Substitutions in an antibody against a HEAT repeat protein

The target is a HEAT repeat domain-containing protein from an Acidobacteriota bacterium.

Target sequence: MTWTGQLDQPSGEVVAALLDALMHDPNVNVRLATIDALERFATREEVKRGTIQAVQRQPSPLVQIALIDFMVKTNERESVPALQRLAMDPQVNDAVRARAAWGLQQLG

Starting antibody Fv, numbered sequentially along each chain: VH: EVQLVESGGGLVQPGGSLRLSCAASGYTSKYTFMNWVRQAPGKGLEWVGMIFLLNGSTRYNQKFKDRFTISVDKSKNTLYLQMNSLRAEDTAVYYCARLDYSRGGPYFDYWGQGTLVTVSS VL: DIQMTQSPSSLSASVGDRVTITCRASKTVYSFLAWYQQKPGKAPKLLIYSASRLQSGVPSRFSGSGSGTDFTLTISSLQPEDFATYYCQQYFDGPHTFGQGTKVEIK

Predicted starting complex, target first:
């Protein structure tokens, strides 16, 4: 039985497309929807890395907050260093800083 | 439950200094922002500044820059507001508060009862 | 600094009336806006956060709406305990400015 690896490839292509949309789609609502769709793939290393990269680069504070909420919901403890940087950065708006601080409290 | 109690208010002459204290009882996470807010008699609320408990970083309303300093003594679970070069317009009730608006869970805002500072000759 | 302008400064209303208070920001605060109620001699009490989210323990007659620069607090049927001063506050960025307040008085 060799198709077990083939089952992983379709999921990998879906994840890559979602992460690409998260990083590059100009529509905030599309980016928010991709975060919801990534939830079922949250244990994948590429999702962890991609969401951590995205939270630091998003121009929309709404997308940043949705990513922080995603990280808390999925218990993504690898995000802790990125959330610390956001919470401590005085150039980040205070709403995102406060949400990152809340995320740190939740992830313990 | 969290309780916040301000103290240290009183009468002071113009140009004087005063240190307000805010004692916190109950658990306060190191990931908490603590705030000072003031209200002059018959006037509205005015945000003074905040401190992030994790690293002690502060942010101030520019109106108070160089005159007011926020600090915390974590061993005493106490927030401070050092006020220097006081003016009559600094007469107000001063509140300490936990104003955390980015909530996904059962956070409550917590305010003290306030402490009155009167700046008068 | 982001300026917050409330309207009206005061209003008179009767029990049962629908009351609407507006708040305008000088630039976008997205949805990072809170509404507070304050009664004489008391600390403010949080009613609404994130523009439209009702704080725990706050009666459902209170609602908030808006995003960006224009926000509204609505009391659907005013009760005797609702006569107070109401403040909006933006918390998008510092300083976390309050509106000047709206006093709701008994007619």
């Amino acid at each position: 039985m060799t198709w077990t690896g083939q089952l992983d490839q379709p999921s990998g292509e879906v994840v890559a497309a979602l992460l690409d949309a998260l990083m590059h789609d100009p529509n905030v609502n599309v980016r928010l929807a991709t975060i919801d769709a990534l939830e079922r793939f949250a244990t994948r290393e590429e999702v962890k890395r991609g969401t951590i990269q995205a939270v630091q680069r998003q121009p929309s504070p709404l997308v940043q907050i949705a990513l922080i909420d995603f990280m808390v919901k999925t218990n993504e403890r690898e995000s802790v260093p990125a959330l610390q940087r956001l919470a401590m950065d005085p150039q980040v708006n205070d709403a995102v800083r406060a949400r990152a601080a809340w995320g740190l409290q939740q992830l313990g | 439950e969290v309780q916040l109690v301000e103290s240290g208010g009183g009468l002071v002459q113009p140009g004087g200094s005063l240190r307000l204290s805010c004692a916190a009882s109950g658990y306060t996470s190191k990931y908490t922002f603590m705030n000072w807010v003031r209200q002059a008699p018959g006037k509205g609320l005015e945000w003074v500044g905040m401190i992030f408990l994790l690293n002690g970083s502060t942010r101030y309303n520019q109106k108070f820059k160089d005159r007011f300093t926020i600090s915390v003594d974590k061993s005493k679970n106490t927030l401070y507001l050092q006020m220097n070069s006081l003016r009559a317009e600094d007469t107000a009730v001063y509140y300490c508060a936990r104003l955390d608006y980015s909530r996904g869970g059962p956070y409550f805002d917590y305010w003290g009862q306030g402490t009155l500072v009167t700046v008068s000759s | 600094d982001i300026q917050m302008t409330q309207s009206p400064s005061s209003l008179s209303a009767s029990v049962g009336d629908r009351v609407t208070i507006t708040c305008r920001a000088s630039k976008t605060v997205y949805s990072f806006l809170a509404w507070y109620q304050q009664k004489p001699g008391k600390a403010p009490k949080l009613l609404i956060y994130s523009a439209s989210r009702l704080q725990s323990g706050v009666p459902s007659r209170f609602s908030g709406s808006g995003s960006g620069t224009d926000f509204t607090l609505t009391i659907s049927s005013l009760q005797p305990e609702d006569f107070a001063t109401y403040y909006c506050q933006q918390y998008f960025d510092g300083p976390h400015t309050f509106g000047q307040g709206t006093k709701v008085e008994i007619k």

All structures and binding outcomes here are computed predictions, not measurements.

Q: What do heavy-chain G104R and light-chain Y91L and D93N do to the complex's predicted strength?

A: They strengthen it, and this candidate becomes the reference. In CDR-L3, N93 removes a negative charge beside target D94, which may ease repulsion, while L91 and heavy-chain R104 only graze the target. Heavy-chain Y101 gains packing on target A98 and a hydrogen bond to Q105. No single substitution can take the credit.

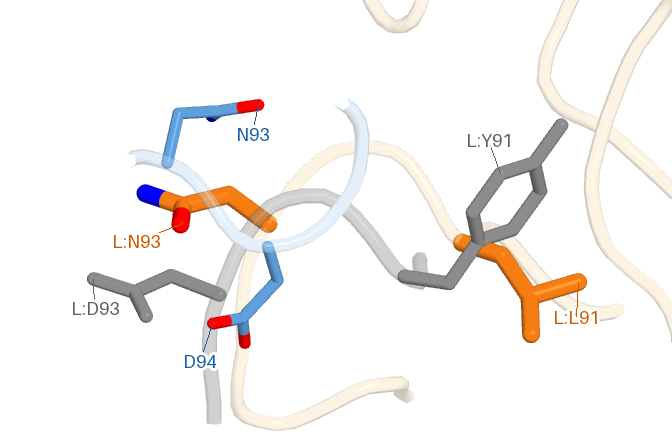
Light-chain D93N and Y91L near target N93 and D94, with old side chains gray, new ones orange and target residues blue. Throughout, dashed lines are the polar contacts of just the one model drawn; some don't hold up in repeat predictions, and the text doesn't count them.

Q: How would heavy-chain L99E and R103Y with light-chain N93D change the modelled interaction?

A: They would strengthen it, giving a new reference. In CDR-H3, L99 hardly reaches the target, whereas E99 forms a salt bridge with target R97, a plausible source of the gain. Y103 makes no lasting contact, and heavy-chain R104 takes over R103's backbone hydrogen bond to target R99. The restored light-chain D93 stays marginal.

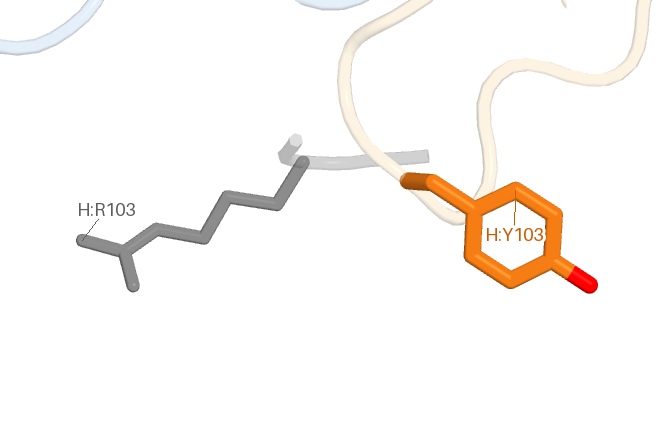
Heavy-chain R103Y, with the old binder laid onto the new pose and no target residue close enough to draw.

Q: Do heavy-chain E99L and R104G with light-chain L91Y strengthen or weaken the predicted complex?

A: They weaken it greatly, and the reference stays. The pose shifts, L99 cannot keep the salt bridge to target R97, and G104 gives up the arginine's contacts with target D69, R99 and W102. Light-chain position 91 scarcely meets the target with either residue.

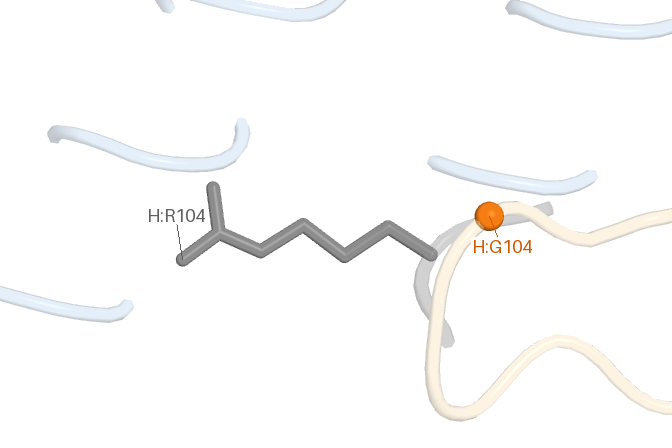
Heavy-chain R104G, with the old binder laid onto the new pose and no target residue within drawing range.

Q: Is heavy-chain R104G alone predicted to make the binder stickier?

A: Yes, likely stickier, and it is carried forward. Glycine surrenders a salt bridge with target D69, a backbone hydrogen bond to R99 and packing on R99 and W102. It also removes a positive charge beside R99, and that relief, or a more flexible loop, may outweigh the losses. The previous candidate's decline therefore points to heavy-chain E99L, light-chain L91Y or both.

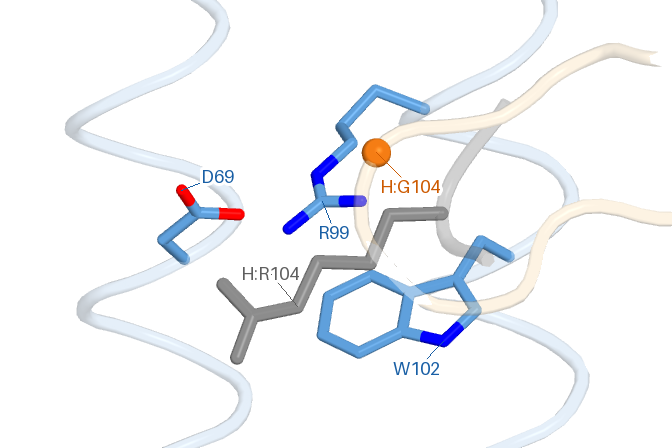
Heavy-chain R104G with target D69, R99 and W102.

Q: Is predicted binding gained or reduced with light-chain D93E?

A: Neither; it is about the same, so the reference keeps D93. Both acids only skim target D94, which may explain why the extra length matters little.

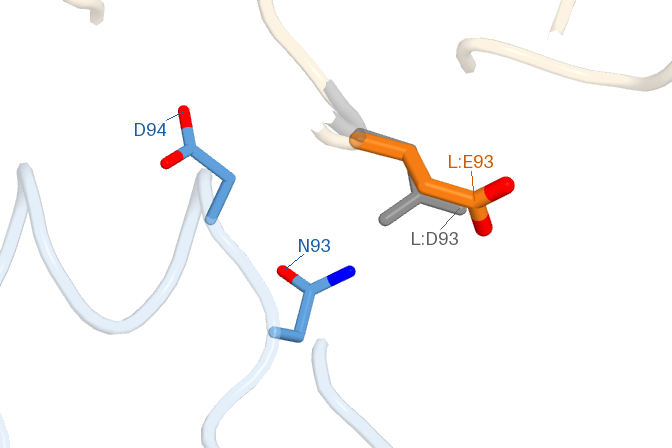
Light-chain D93E with target N93 and D94.

Q: Does heavy-chain S57L give better predicted affinity than the reference has?

A: No, much poorer, and it is dropped. Serine and leucine both rest against target M88 from CDR-H2, but heavy-chain F33 loses its packing on target A87. The bulkier side chain may crowd this patch and displace its neighbours.

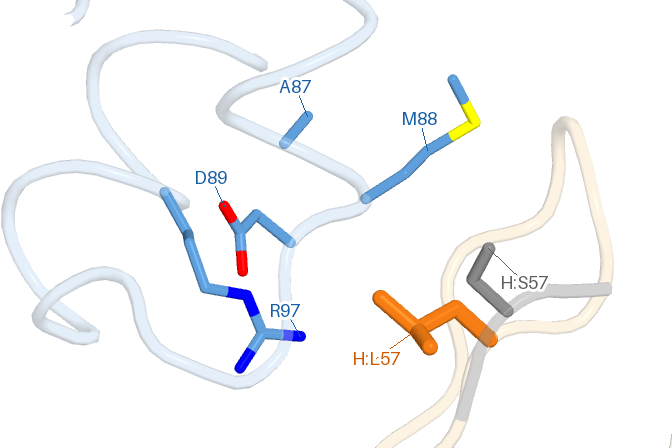
Heavy-chain S57L with target A87, M88, D89 and R97.

Q: What do heavy-chain S29K, Y31L and R59N do to the computed strength of the complex?

A: They weaken it sharply, and the reference stands. No reliable binding pose emerges, so only the old contacts can be read. In CDR-H1, S29 touches target Q105 and Y31 covers L104, Q105 and G108. In CDR-H2, R59 forms a salt bridge with target D94 and hydrogen bonds to the D89 and V92 backbone, a network that short, neutral asparagine probably cannot span.

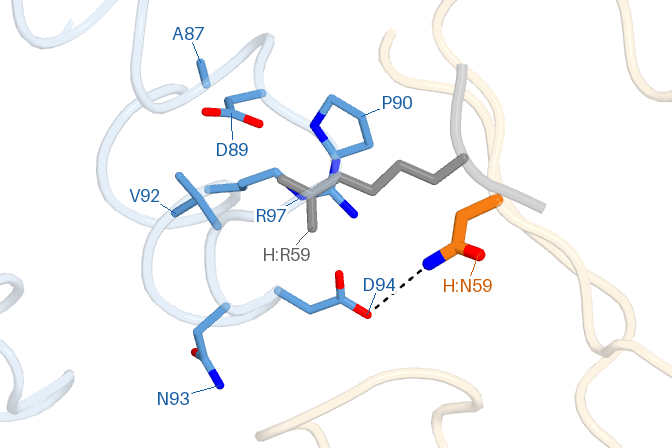
Heavy-chain R59N beside target D89, P90, V92, D94 and R97.

Q: How would heavy-chain S29V, R59K and Y101K change the predicted interaction?

A: They would weaken it, so none is kept. V29 still touches target Q105. K59 retains the salt bridge with target D94 but loses the backbone hydrogen bonds, suggesting that arginine's forked tip offers more than charge. In CDR-H3, Y101 lies across target A98, A101, W102 and Q105, while lysine reaches only Q105. New hydrogen bonds from heavy-chain S57 apparently do not compensate.

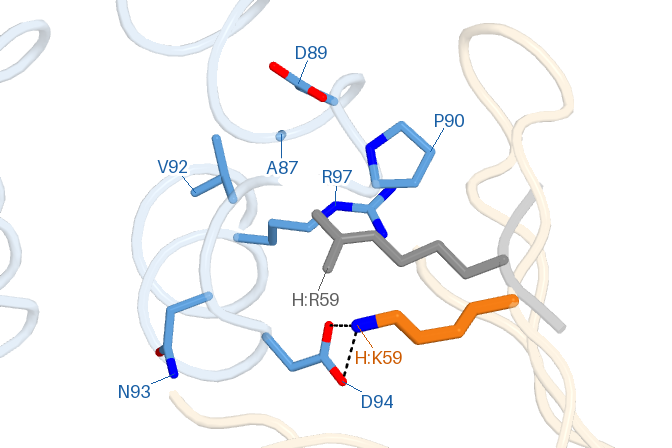
Heavy-chain R59K beside target D89, P90, V92, D94 and R97.

Q: Do heavy-chain F52Y and N55F with light-chain F32N strengthen or weaken the modelled complex?

A: They weaken it severely, leaving the placement uncertain and the reference unchanged. Heavy-chain F52 and N55 ordinarily meet target M88, where an added hydroxyl and ring may not fit. In CDR-L1, F32 covers target I65 and A95, a nonpolar patch that likely suits asparagine poorly.

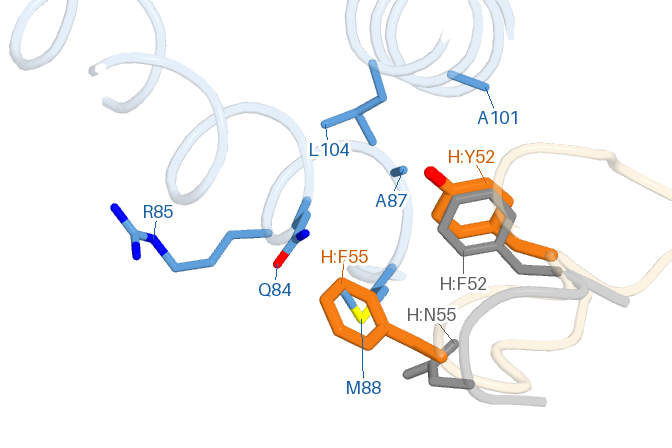
Heavy-chain F52Y and N55F laid onto the reference pose, near target Q84, A87 and M88.

Q: Are heavy-chain Y31F and light-chain Y30F and F92Y predicted to make the binder stickier?

A: No, likely far less sticky, and they are discarded. Each merely adds or removes a hydroxyl, yet no dependable pose remains. In the reference, heavy-chain Y31 lies on target L104 and Q105, light-chain Y30 on L62, and light-chain F92 on P61, N93 and A95. These contacts do not reveal which change hurts.

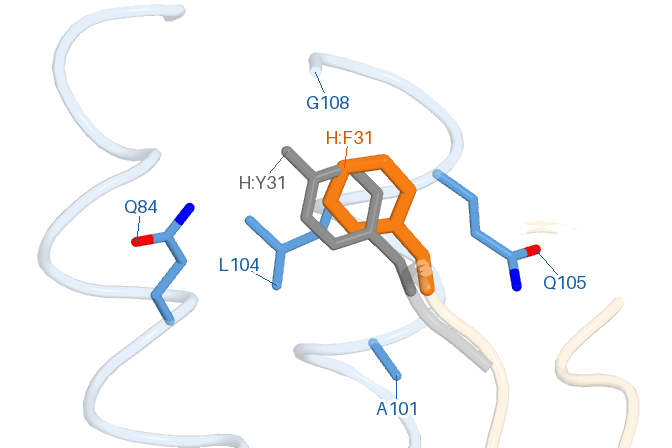
Heavy-chain Y31F laid onto the reference pose, near target L104, Q105 and G108.

Q: Is computed binding gained or reduced with heavy-chain Y103F and light-chain F92L and D93S?

A: Greatly reduced, so the reference holds. Heavy-chain 103 and light-chain 93 are peripheral before and after. F92, however, packs against target P61, N93 and A95 and makes backbone hydrogen bonds with N93 and A95, whereas leucine only brushes the surface. Losing the ring is the likeliest cause, though it is not tested alone.

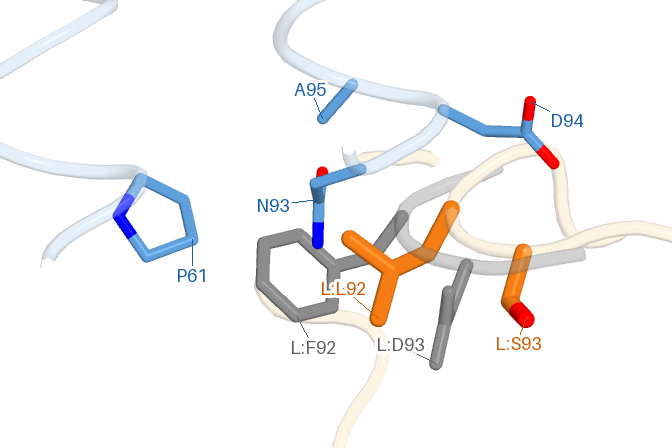
Light-chain F92L and D93S with target P61, N93, D94 and A95.

Q: Do heavy-chain F33H and E99K with light-chain Y30V give better predicted affinity than the reference has?

A: No, far poorer; the candidate has no trustworthy pose and is set aside. K99 would face target R97 with a like charge in place of a salt bridge. Histidine is more polar than F33, which sits on target A87, R97 and A101, and valine may fall short of Y30's partner, target L62.

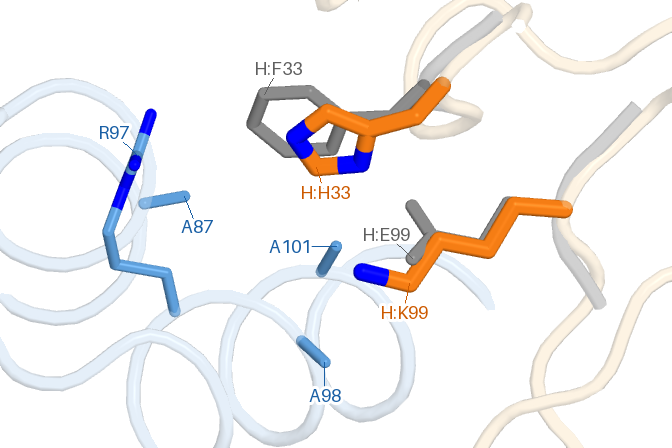
Heavy-chain F33H and E99K with target A87, R97, A98 and A101.

Q: What do heavy-chain F33E and G105D with light-chain D93R do to the complex's expected strength?

A: They weaken it drastically, and the reference remains. Without a clear pose the cause is uncertain. Despite nearby target R97, glutamate may be a poor replacement for a ring against A87 and A101. The original G105 and light-chain D93 make only faint contact.

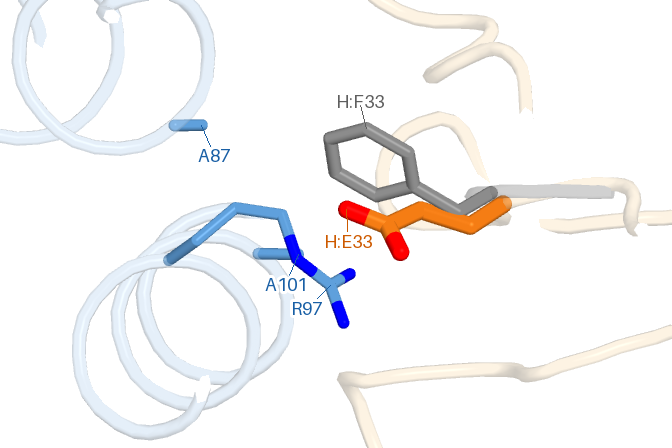
Heavy-chain F33E laid onto the reference pose, with target A87, R97 and A101.

Q: How would heavy-chain S57V, E99W and G104A change the computed interaction?

A: They would weaken it greatly, with no settled pose, so none is adopted. Tryptophan cannot form E99's salt bridge with target R97. Valine adds bulk beside target M88, and alanine may stiffen CDR-H3 where glycine grazes target R99.

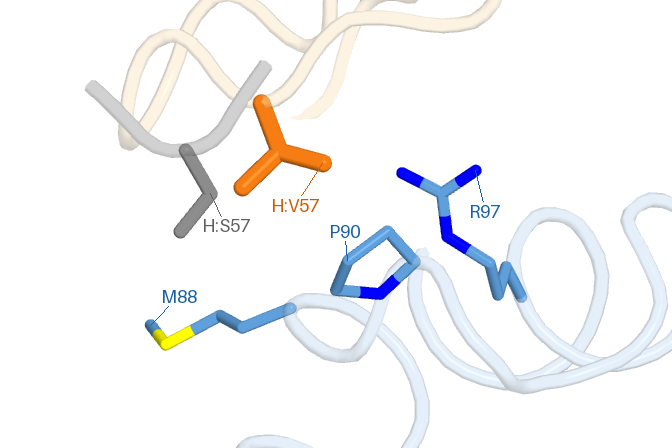
Heavy-chain S57V with target M88, P90 and R97.

Q: Do heavy-chain Y31L, S57T and P106Y strengthen or weaken the predicted complex?

A: They weaken it markedly; no convincing pose forms, and the reference is retained. Leucine lacks the ring that Y31 lays on target L104 and Q105, threonine again enlarges position 57 beside M88, and replacing P106, which rests on target A98, may reshape CDR-H3.

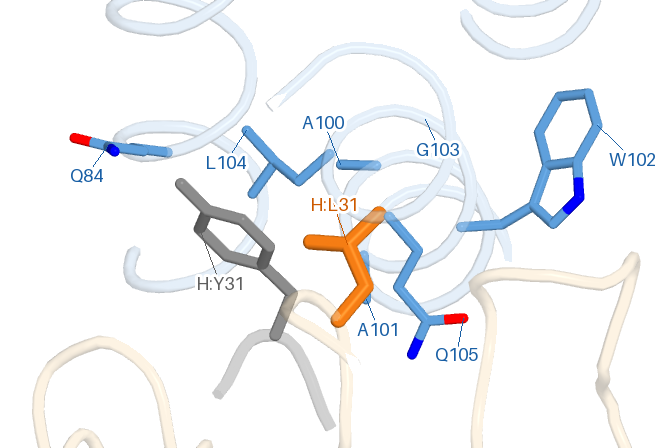
Heavy-chain Y31L laid onto the reference pose, near target A101, L104 and Q105.

The best design overall is the fourth candidate, predicted to bind far better than the start. Its net substitutions are heavy-chain L99E and R103Y and light-chain Y91L.

Final sequence: VH: EVQLVESGGGLVQPGGSLRLSCAASGYTSKYTFMNWVRQAPGKGLEWVGMIFLLNGSTRYNQKFKDRFTISVDKSKNTLYLQMNSLRAEDTAVYYCAREDYSYGGPYFDYWGQGTLVTVSS VL: DIQMTQSPSSLSASVGDRVTITCRASKTVYSFLAWYQQKPGKAPKLLIYSASRLQSGVPSRFSGSGSGTDFTLTISSLQPEDFATYYCQQLFDGPHTFGQGTKVEIK

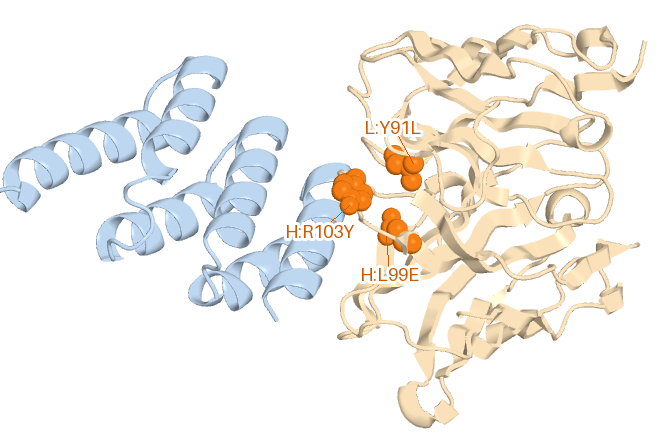
The final complex, with the target pale blue, the binder pale orange and side chains that differ from the start as orange spheres.

The predictions favor aromatic rings against this target's helices: heavy-chain Y31 and Y101 around target Q105, heavy-chain F33 and F52 around A87, and light-chain Y30, F32 and F92 over P61, L62, I65 and A95. They also favor complementary charges, with heavy-chain E99 facing target R97 and heavy-chain R59 holding target D94 and the nearby backbone. Most of these preferences are inferred from combined substitutions.

Single substitutions support a small serine at heavy-chain 57, glycine over arginine at heavy-chain 104, and either acid at light-chain 93. The predictions advise against crowding target M88, setting positive charge against target R97 or R99, and assuming that similar aromatic rings are interchangeable.